# Reviewing a minibinder against an archaeal ACT domain

The binder covers a helix and a neighbouring strand of an ACT domain-containing protein from Candidatus Bathyarchaeota archaeon. The helix presents hydrophobic side chains followed by arginines, while the strand offers an edge for backbone hydrogen bonds.

Target: MCGEYMLSIDGIGSIDTVIKSLLVIRRSRLKFRSVEATTNGYGVKIKIRINGLDDEASWIARKIESIASIASVQLLKGDC

Starting binder, 65 residues: NNHIEQEGGNLRHTQTAPAGASDREARRALDQALIDLIRIERRRNRGFPKSAAYRFFARELRKAQ

A model of the two together, with the target as the first chain:
Amino acid sequence: MCGEYMLSIDGIGSIDTVIKSLLVIRRSRLKFRSVEATTNGYGVKIKIRINGLDDEASWIARKIESIASIASVQLLKGDC
Amino acid sequence: NNHIEQEGGNLRHTQTAPAGASDREARRALDQALIDLIRIERRRNRGFPKSAAYRFFARELRKAQ
């Protein structure tokens, strides 16, 4: 296990949703690797790649899911 | 690397920490992504930012000048 994860996030709204998601990551113990975010006027799709412990990644995914503008969060284990 | 593409009301943003980045370099990359996004949000949003985190990164934006 390499401790790599990807968060695949779908939400409504705009850039504010991306900022809120990244702030959750910033307050965590996870190591940031990358973010890719797209918006189309009414929806937002965010992919965040991180390194860290399984429990921390799972807990952070749940915290992001609790953001009001988030529709779904999928935590995917990355390839080594 | 950092890319921002804007077309109409759509936005595509990417930020990547260097391969093999230290914890410090990874934190810098994340903070740069936040600064870039907050700059865009301020241009699009005439309202005052609500959170302390917005205010913190808005100050970092001014320092990065």

The binder's second strand pairs with that edge, and its two helices face the target helix. All structures and binding effects here are computed and would need confirming by experiment. Each variant is built on, and compared with, the reference: the best design so far.

## L30K

Leu30, in the binder's first helix, packs against target Leu22, Ile25, Arg26 and Phe32. With L30K, predicted affinity falls sharply. No reliable bound arrangement emerges, probably because a charge is costly to bury in this largely hydrophobic patch.

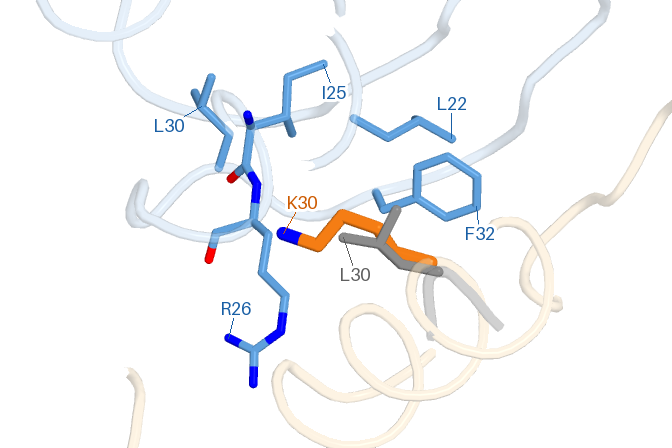
L30K beside target Leu22, Ile25, Arg26, Leu30 and Phe32, with the old side chain gray, the new one orange and target residues blue. Each close-up shows one of several predicted models, with close polar atoms joined by dashes; the description keeps to bonds found in a majority of the models.

## Q15L/I40L

Binder Gln15 lies against target Phe32 and pairs through its backbone with Val35, while binder Ile40 contacts target Ile15. The variant seems, in the model, to bind less strongly than the reference. Leu15 keeps glutamine's contacts, but Leu40 only grazes the target. Binder Leu11 and Glu41 now reach target Ile15, so the contacts give no clear cause.

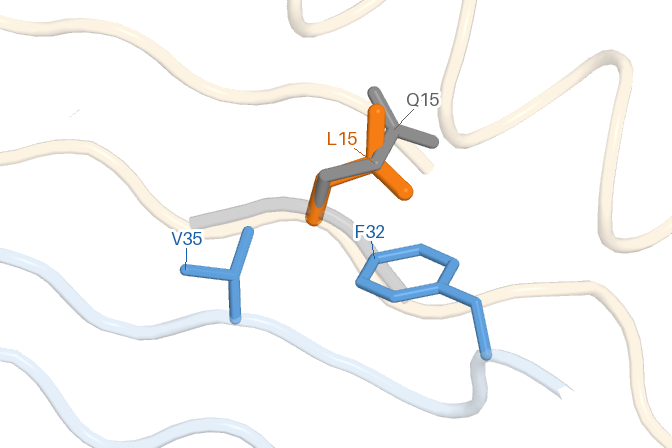
Q15L with target Phe32 and Val35.

## Q15E/A21W

This variant changes binder Gln15, beside target Phe32 and Val35, and loop residue Ala21, whose backbone hydrogen-bonds to target Lys31. I read it as a large predicted loss. Trp21 keeps its bond and adds packing on target Arg33, and Glu15 still touches Phe32, but backbone pairing with target Val35, Ala37 and Thr39 disappears. The loosened strand likely explains the loss, whichever change causes it.

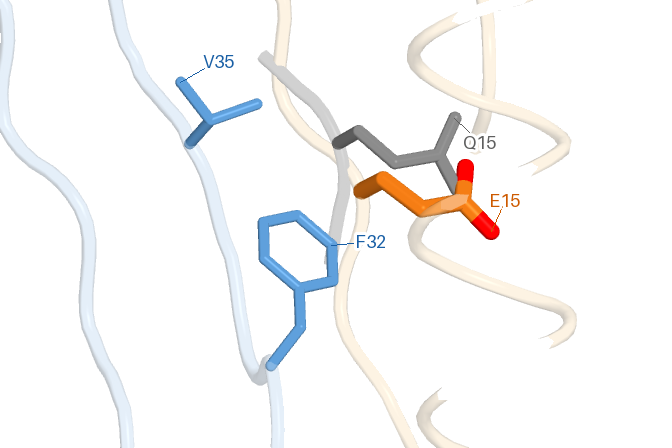
Q15E with target Phe32 and Val35.

## L30F/Y54H

Binder Leu30 occupies the patch around target Leu22 and Phe32, and Tyr54, in the second helix, rests on target Ile19. The computed effect on binding is detrimental. Phe30 keeps leucine's partners, whereas His54 makes no lasting contact and binder Leu37 leaves target Val18. Either the bulkier ring or reduced cover of the hydrophobic helix could be responsible.

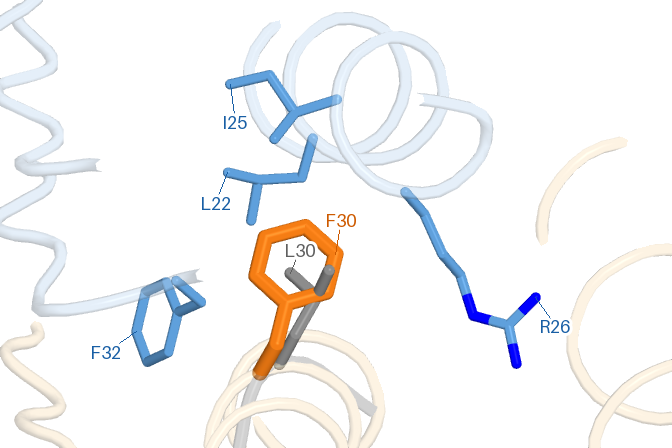
L30F among target Leu22, Ile25, Arg26 and Phe32.

## A26G/L30F

Here phenylalanine at binder position 30 accompanies a change to Ala26, which packs against target Lys31. Predicted affinity decreases greatly relative to the reference. Phe30 again reaches the same partners, but Gly26 only brushes target Phe32, and hydrogen bonds from binder Ala21 and Arg27 vanish. Glycine removes a methyl group and favors helices less, which may compound any strain from the ring.

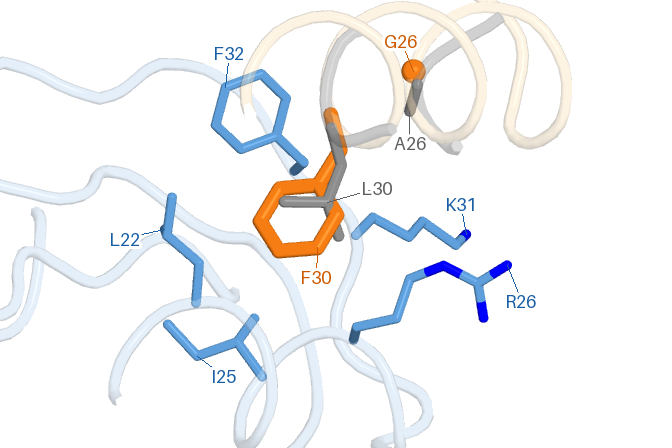
A26G/L30F with target Leu22, Ile25, Arg26, Lys31 and Phe32.

## N10T

Binder Asn10 contacts target Asn40 at the end of the paired strands. The N10T variant appears to bind about as strongly as the reference in the prediction. Thr10 makes only glancing contacts, and binder Arg12 loses its salt bridge to target Glu36 and its packing on Thr38. These peripheral interactions seem to contribute little.

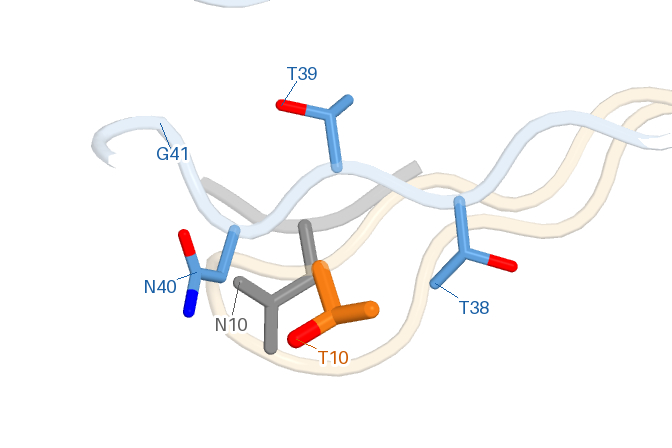
N10T near target Thr38, Thr39, Asn40 and Gly41.

## H13Y/E41Y

Binder His13 pairs through its backbone with target Ala37, and Glu41, in the first helix, touches target Ile19. As I see it, the pair is a predicted gain, and it becomes the reference. Tyr13 preserves the pairing and adds packing on target Val35. Tyr41 lies against target Ile15 and Asp16, and binder Leu11 also reaches Ile15. Both rings plausibly bury more nonpolar surface, though their contributions cannot be separated.

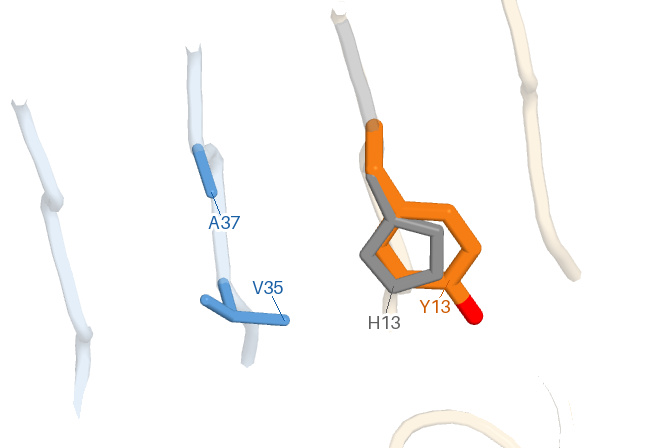
H13Y with target Val35 and Ala37.

## L30I/I38M

Binder Leu30 sits against target Leu22, Ile25, Arg26 and Phe32, and Ile38 against target Ile19. The modelled effect is neutral, so neither change is kept. Both replacements retain their partners, while binder Glu60 gains a salt bridge to target Arg27 and Tyr41 leaves target Asp16. Aliphatic side chains of similar size appear acceptable here.

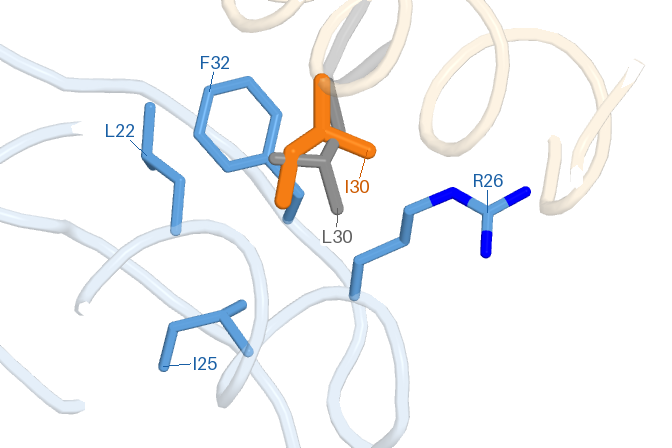
L30I among target Leu22, Ile25, Arg26 and Phe32.

## L11Y/D31P

Binder Leu11 packs on target Ile15 and hydrogen-bonds through its backbone to Thr39, while binder Asp31 forms a salt bridge with target Arg26. Predicted affinity drops steeply, and the model cannot place the binder with confidence. Proline removes the charge and probably distorts the first helix, and tyrosine may crowd the strand. Either could suffice.

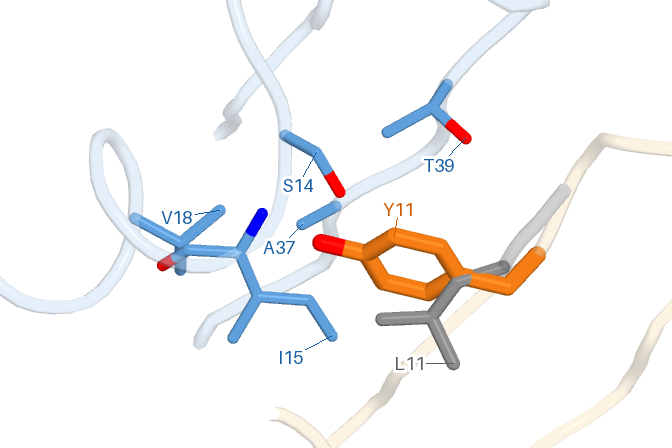
L11Y with target Ser14, Ile15, Val18, Ala37 and Thr39.

## A33V/L37I

Binder Ala33 just reaches target Leu22 and Val35, whereas Leu37 packs against target Ile15, Val18 and Ile19. The variant is expected to bind less strongly than the reference. Val33 gains packing on target Phe32 and Val35, but Ile37 loses Ile15 and binder Gln15 loses Phe32. Two side chains that branch next to the backbone may fit this helix face poorly.

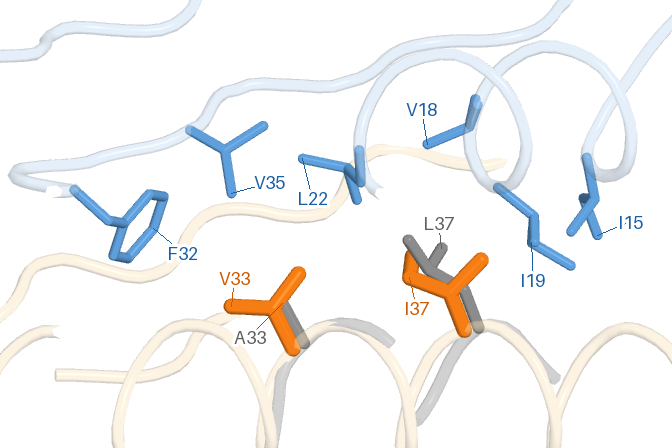
A33V/L37I with target Ile15, Val18, Ile19, Leu22, Phe32 and Val35.

## Y13P/A53P

Binder Tyr13 packs on target Val35 and pairs with Ala37, while Ala53, in the second helix, skims target Leu23. I take this as a large predicted loss. Pro13 touches only target Glu36, Pro53 holds no contact, and backbone pairing with target Ala37 and Thr39 is gone. Proline lacks the amide hydrogen used in strand pairing, a likely cause, though Pro53 may also disturb its helix.

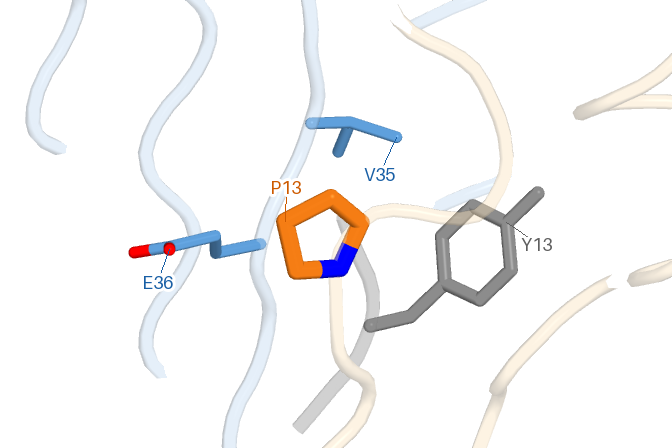
Y13P with target Val35 and Glu36, the old binder laid onto the new pose.

## R27E

Binder Arg27 packs on target Arg26 and hydrogen-bonds to its backbone, bringing like charges close. The computed effect of R27E is neutral, and the reference stays. Glu27 keeps the packing and makes a salt bridge with that arginine, while binder Phe57 loses contact with it. Competition from water may limit what the new charge pair is worth.

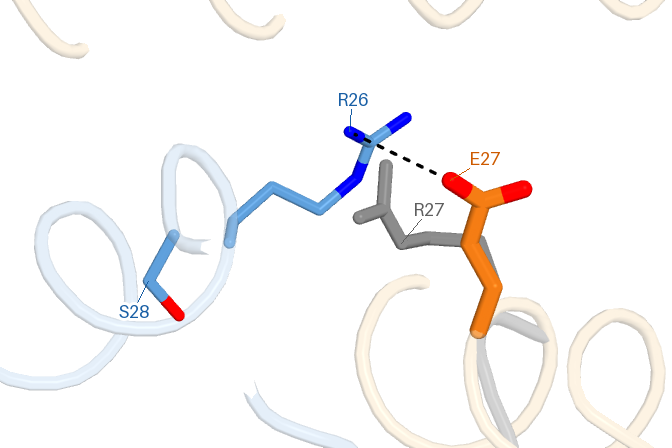
R27E beside target Arg26 and Ser28.

## A26I/F57I

Binder Ala26 contacts target Lys31, and Phe57 lies against target Leu23 and Arg26. Predicted affinity is maintained. Ile26 adds target Phe32, and Ile57 contacts target Ile19 and Leu23, but binder Ala21 loses its hydrogen bond and Tyr41 leaves target Asp16. The gains and losses may simply cancel.

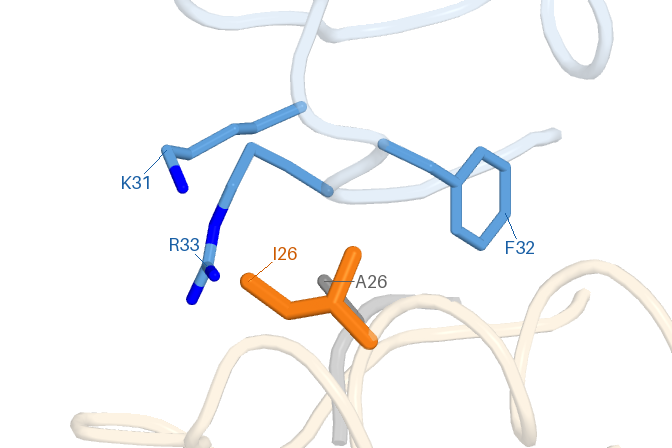
A26I with target Lys31, Phe32 and Arg33.

## R27M

Binder Arg27, still next to target Arg26, becomes an uncharged methionine. The variant seems to bind about as strongly as the reference in the model. Met27 keeps the packing, shedding both the hydrogen bond and the repulsion. With positive, negative and neutral side chains faring alike, charge here appears to matter little by itself.

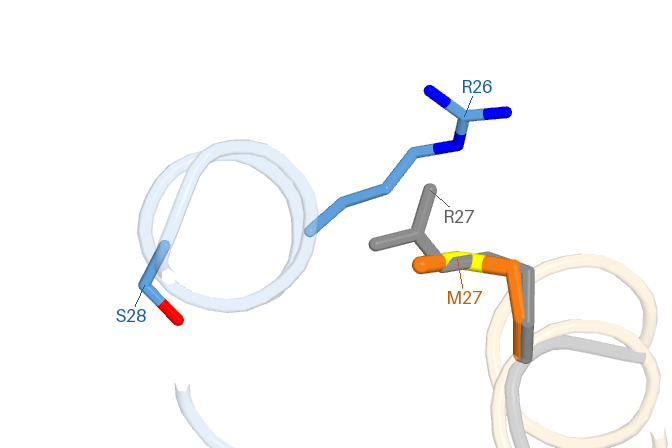
R27M beside target Arg26 and Ser28.

## I40K

Binder Ile40 packs against target Ile15. To my eye, I40K makes no real difference to predicted binding. Lys40 keeps that contact, and binder Arg44 gains a hydrogen bond to target Ser14. At this rim position, unlike position 30, lysine can probably pack with its carbon chain while leaving its charge in water.

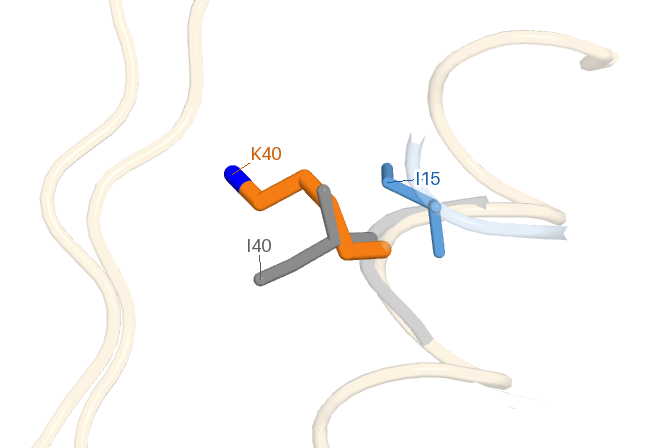
I40K against target Ile15.

## R27E/F48H

Binder Arg27 contacts target Arg26, whereas Phe48, in a loop, has no persistent target contact. The predicted effect is favorable, and both changes enter the reference. Glu27 packs on Arg26, here without a salt bridge, and His48 also makes no steady contact. Binder Tyr41 gains target Ile19, and Phe57 shifts from target Leu23 and Arg26 to Asp16. Since R27E alone is neutral, F48H may act indirectly or jointly with it, but the contacts do not reveal how.

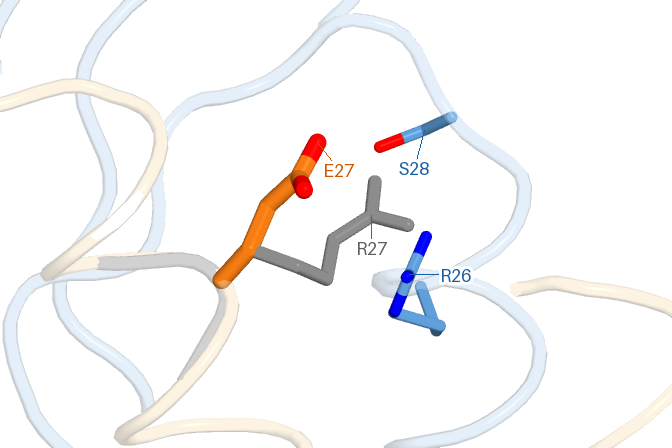
R27E with target Arg26 and Ser28.

## L30D/L37W

Binder Leu30 covers the patch around target Leu22 and Phe32, and Leu37 covers target Ile15, Val18 and Ile19. Predicted affinity decreases drastically, with no dependable model of the complex. Aspartate probably suffers from burial, as lysine seems to at position 30, and tryptophan may be too large for position 37. Their effects cannot be told apart.

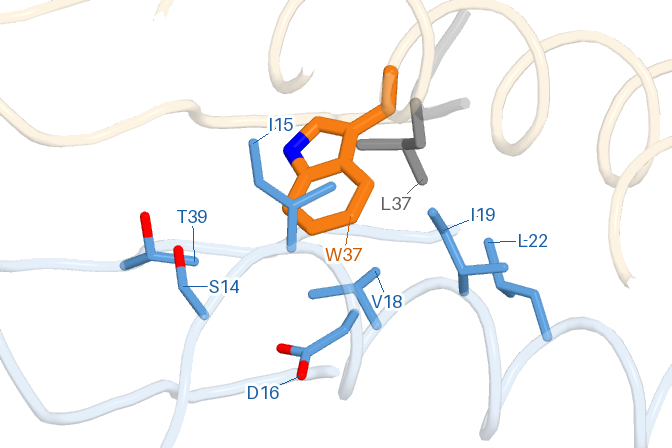
L37W with target Ser14, Ile15, Asp16, Val18, Ile19, Leu22 and Thr39, the variant laid onto the earlier design's pose.

## Y41W

Binder Tyr41 rests on target Ile15, Asp16 and Ile19. The Y41W variant is predicted to bind more strongly and becomes the reference. Trp41 keeps the same partners. Binder Phe56 gains target Leu23, while Leu34 leaves target Ile19 and Ala64 loses a hydrogen bond to target Arg26. The broader indole ring probably covers this end of the target helix more fully.

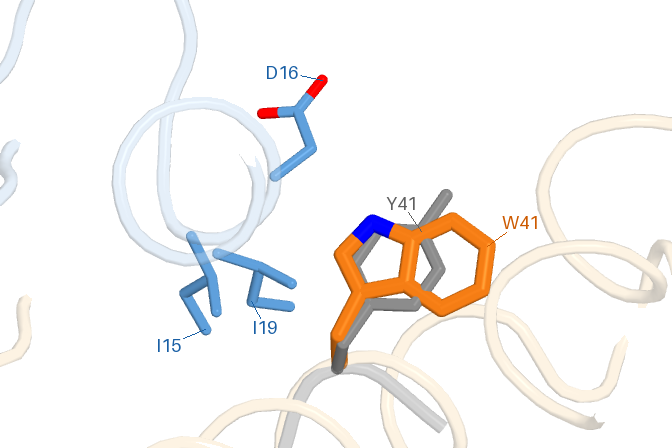
Y41W against target Ile15, Asp16 and Ile19.

## Y13L/D23N

Binder Tyr13 packs on target Val35 and pairs with Ala37, and binder Asp23 forms a salt bridge with target Lys31. I count this as a predicted loss, so the reference stands. Leu13 keeps the backbone pairing but misses Val35, and Asn23 hardly reaches Lys31. Losing the ring, the charge pair or both could account for it.

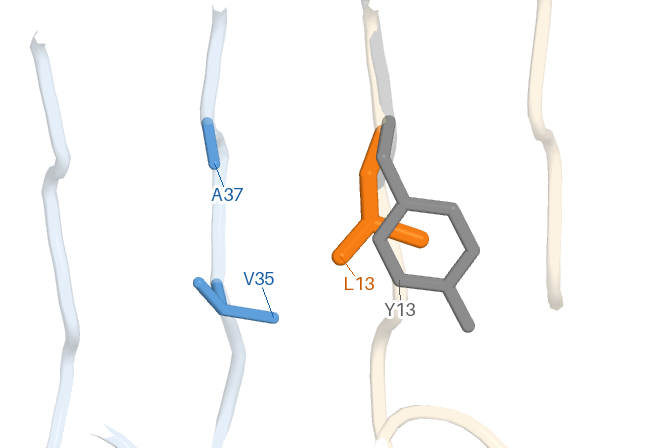
Y13L with target Val35 and Ala37.

## What this target wants from a binder

The best design is the Y41W variant, which differs from the start by H13Y/R27E/E41W/F48H. Its modelled interface is confident, and it is predicted to bind far better than the starting binder.

Final sequence: NNHIEQEGGNLRYTQTAPAGASDREAERALDQALIDLIRIWRRRNRGHPKSAAYRFFARELRKAQ

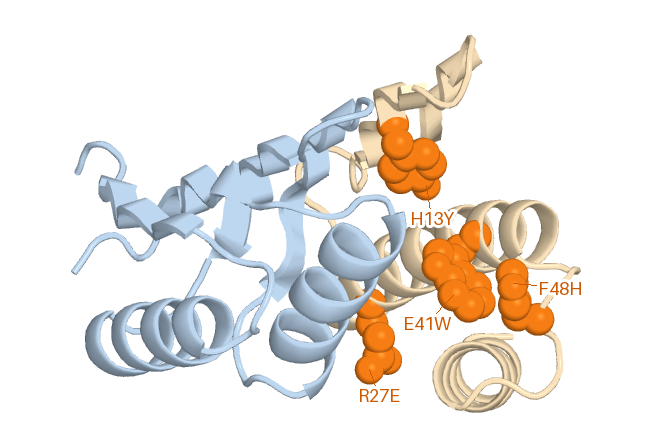
The final complex, with the target pale blue, the binder pale orange and side chains that differ from the start as orange spheres.

The predictions favor an unbroken binder strand, with positions 11, 13, 15 and 17 pairing to target Thr39, Ala37, Val35 and Arg33. Tyrosine at 13 adds cover for Val35, although its benefit is seen only alongside another change.

On the binder's first helix, they favor a medium-sized aliphatic residue at 30 for the patch around target Leu22 and Phe32, and retaining leucine at 37 against target Ile15, Val18 and Ile19. Position 41 suits a large aromatic residue, and tryptophan there is the only predicted gain traced to a single change. Binder Leu34 and Ile38 complete this hydrophobic face but are little explored.

Around the rim, the final model pairs binder Asp23 with target Lys31, binder Glu27 and Asp31 with target Arg26, and binder Glu60 with target Arg27. A new salt bridge need not improve predicted binding, however, and binder positions 10, 27 and 40 each tolerate a single change.

The predictions argue most clearly against a charge at position 30. Variants with proline in the strand or helices, glutamate at 15, glycine at 26, phenylalanine at 30 or tryptophan at 37 also fare poorly, though each carries a second change that may share the blame.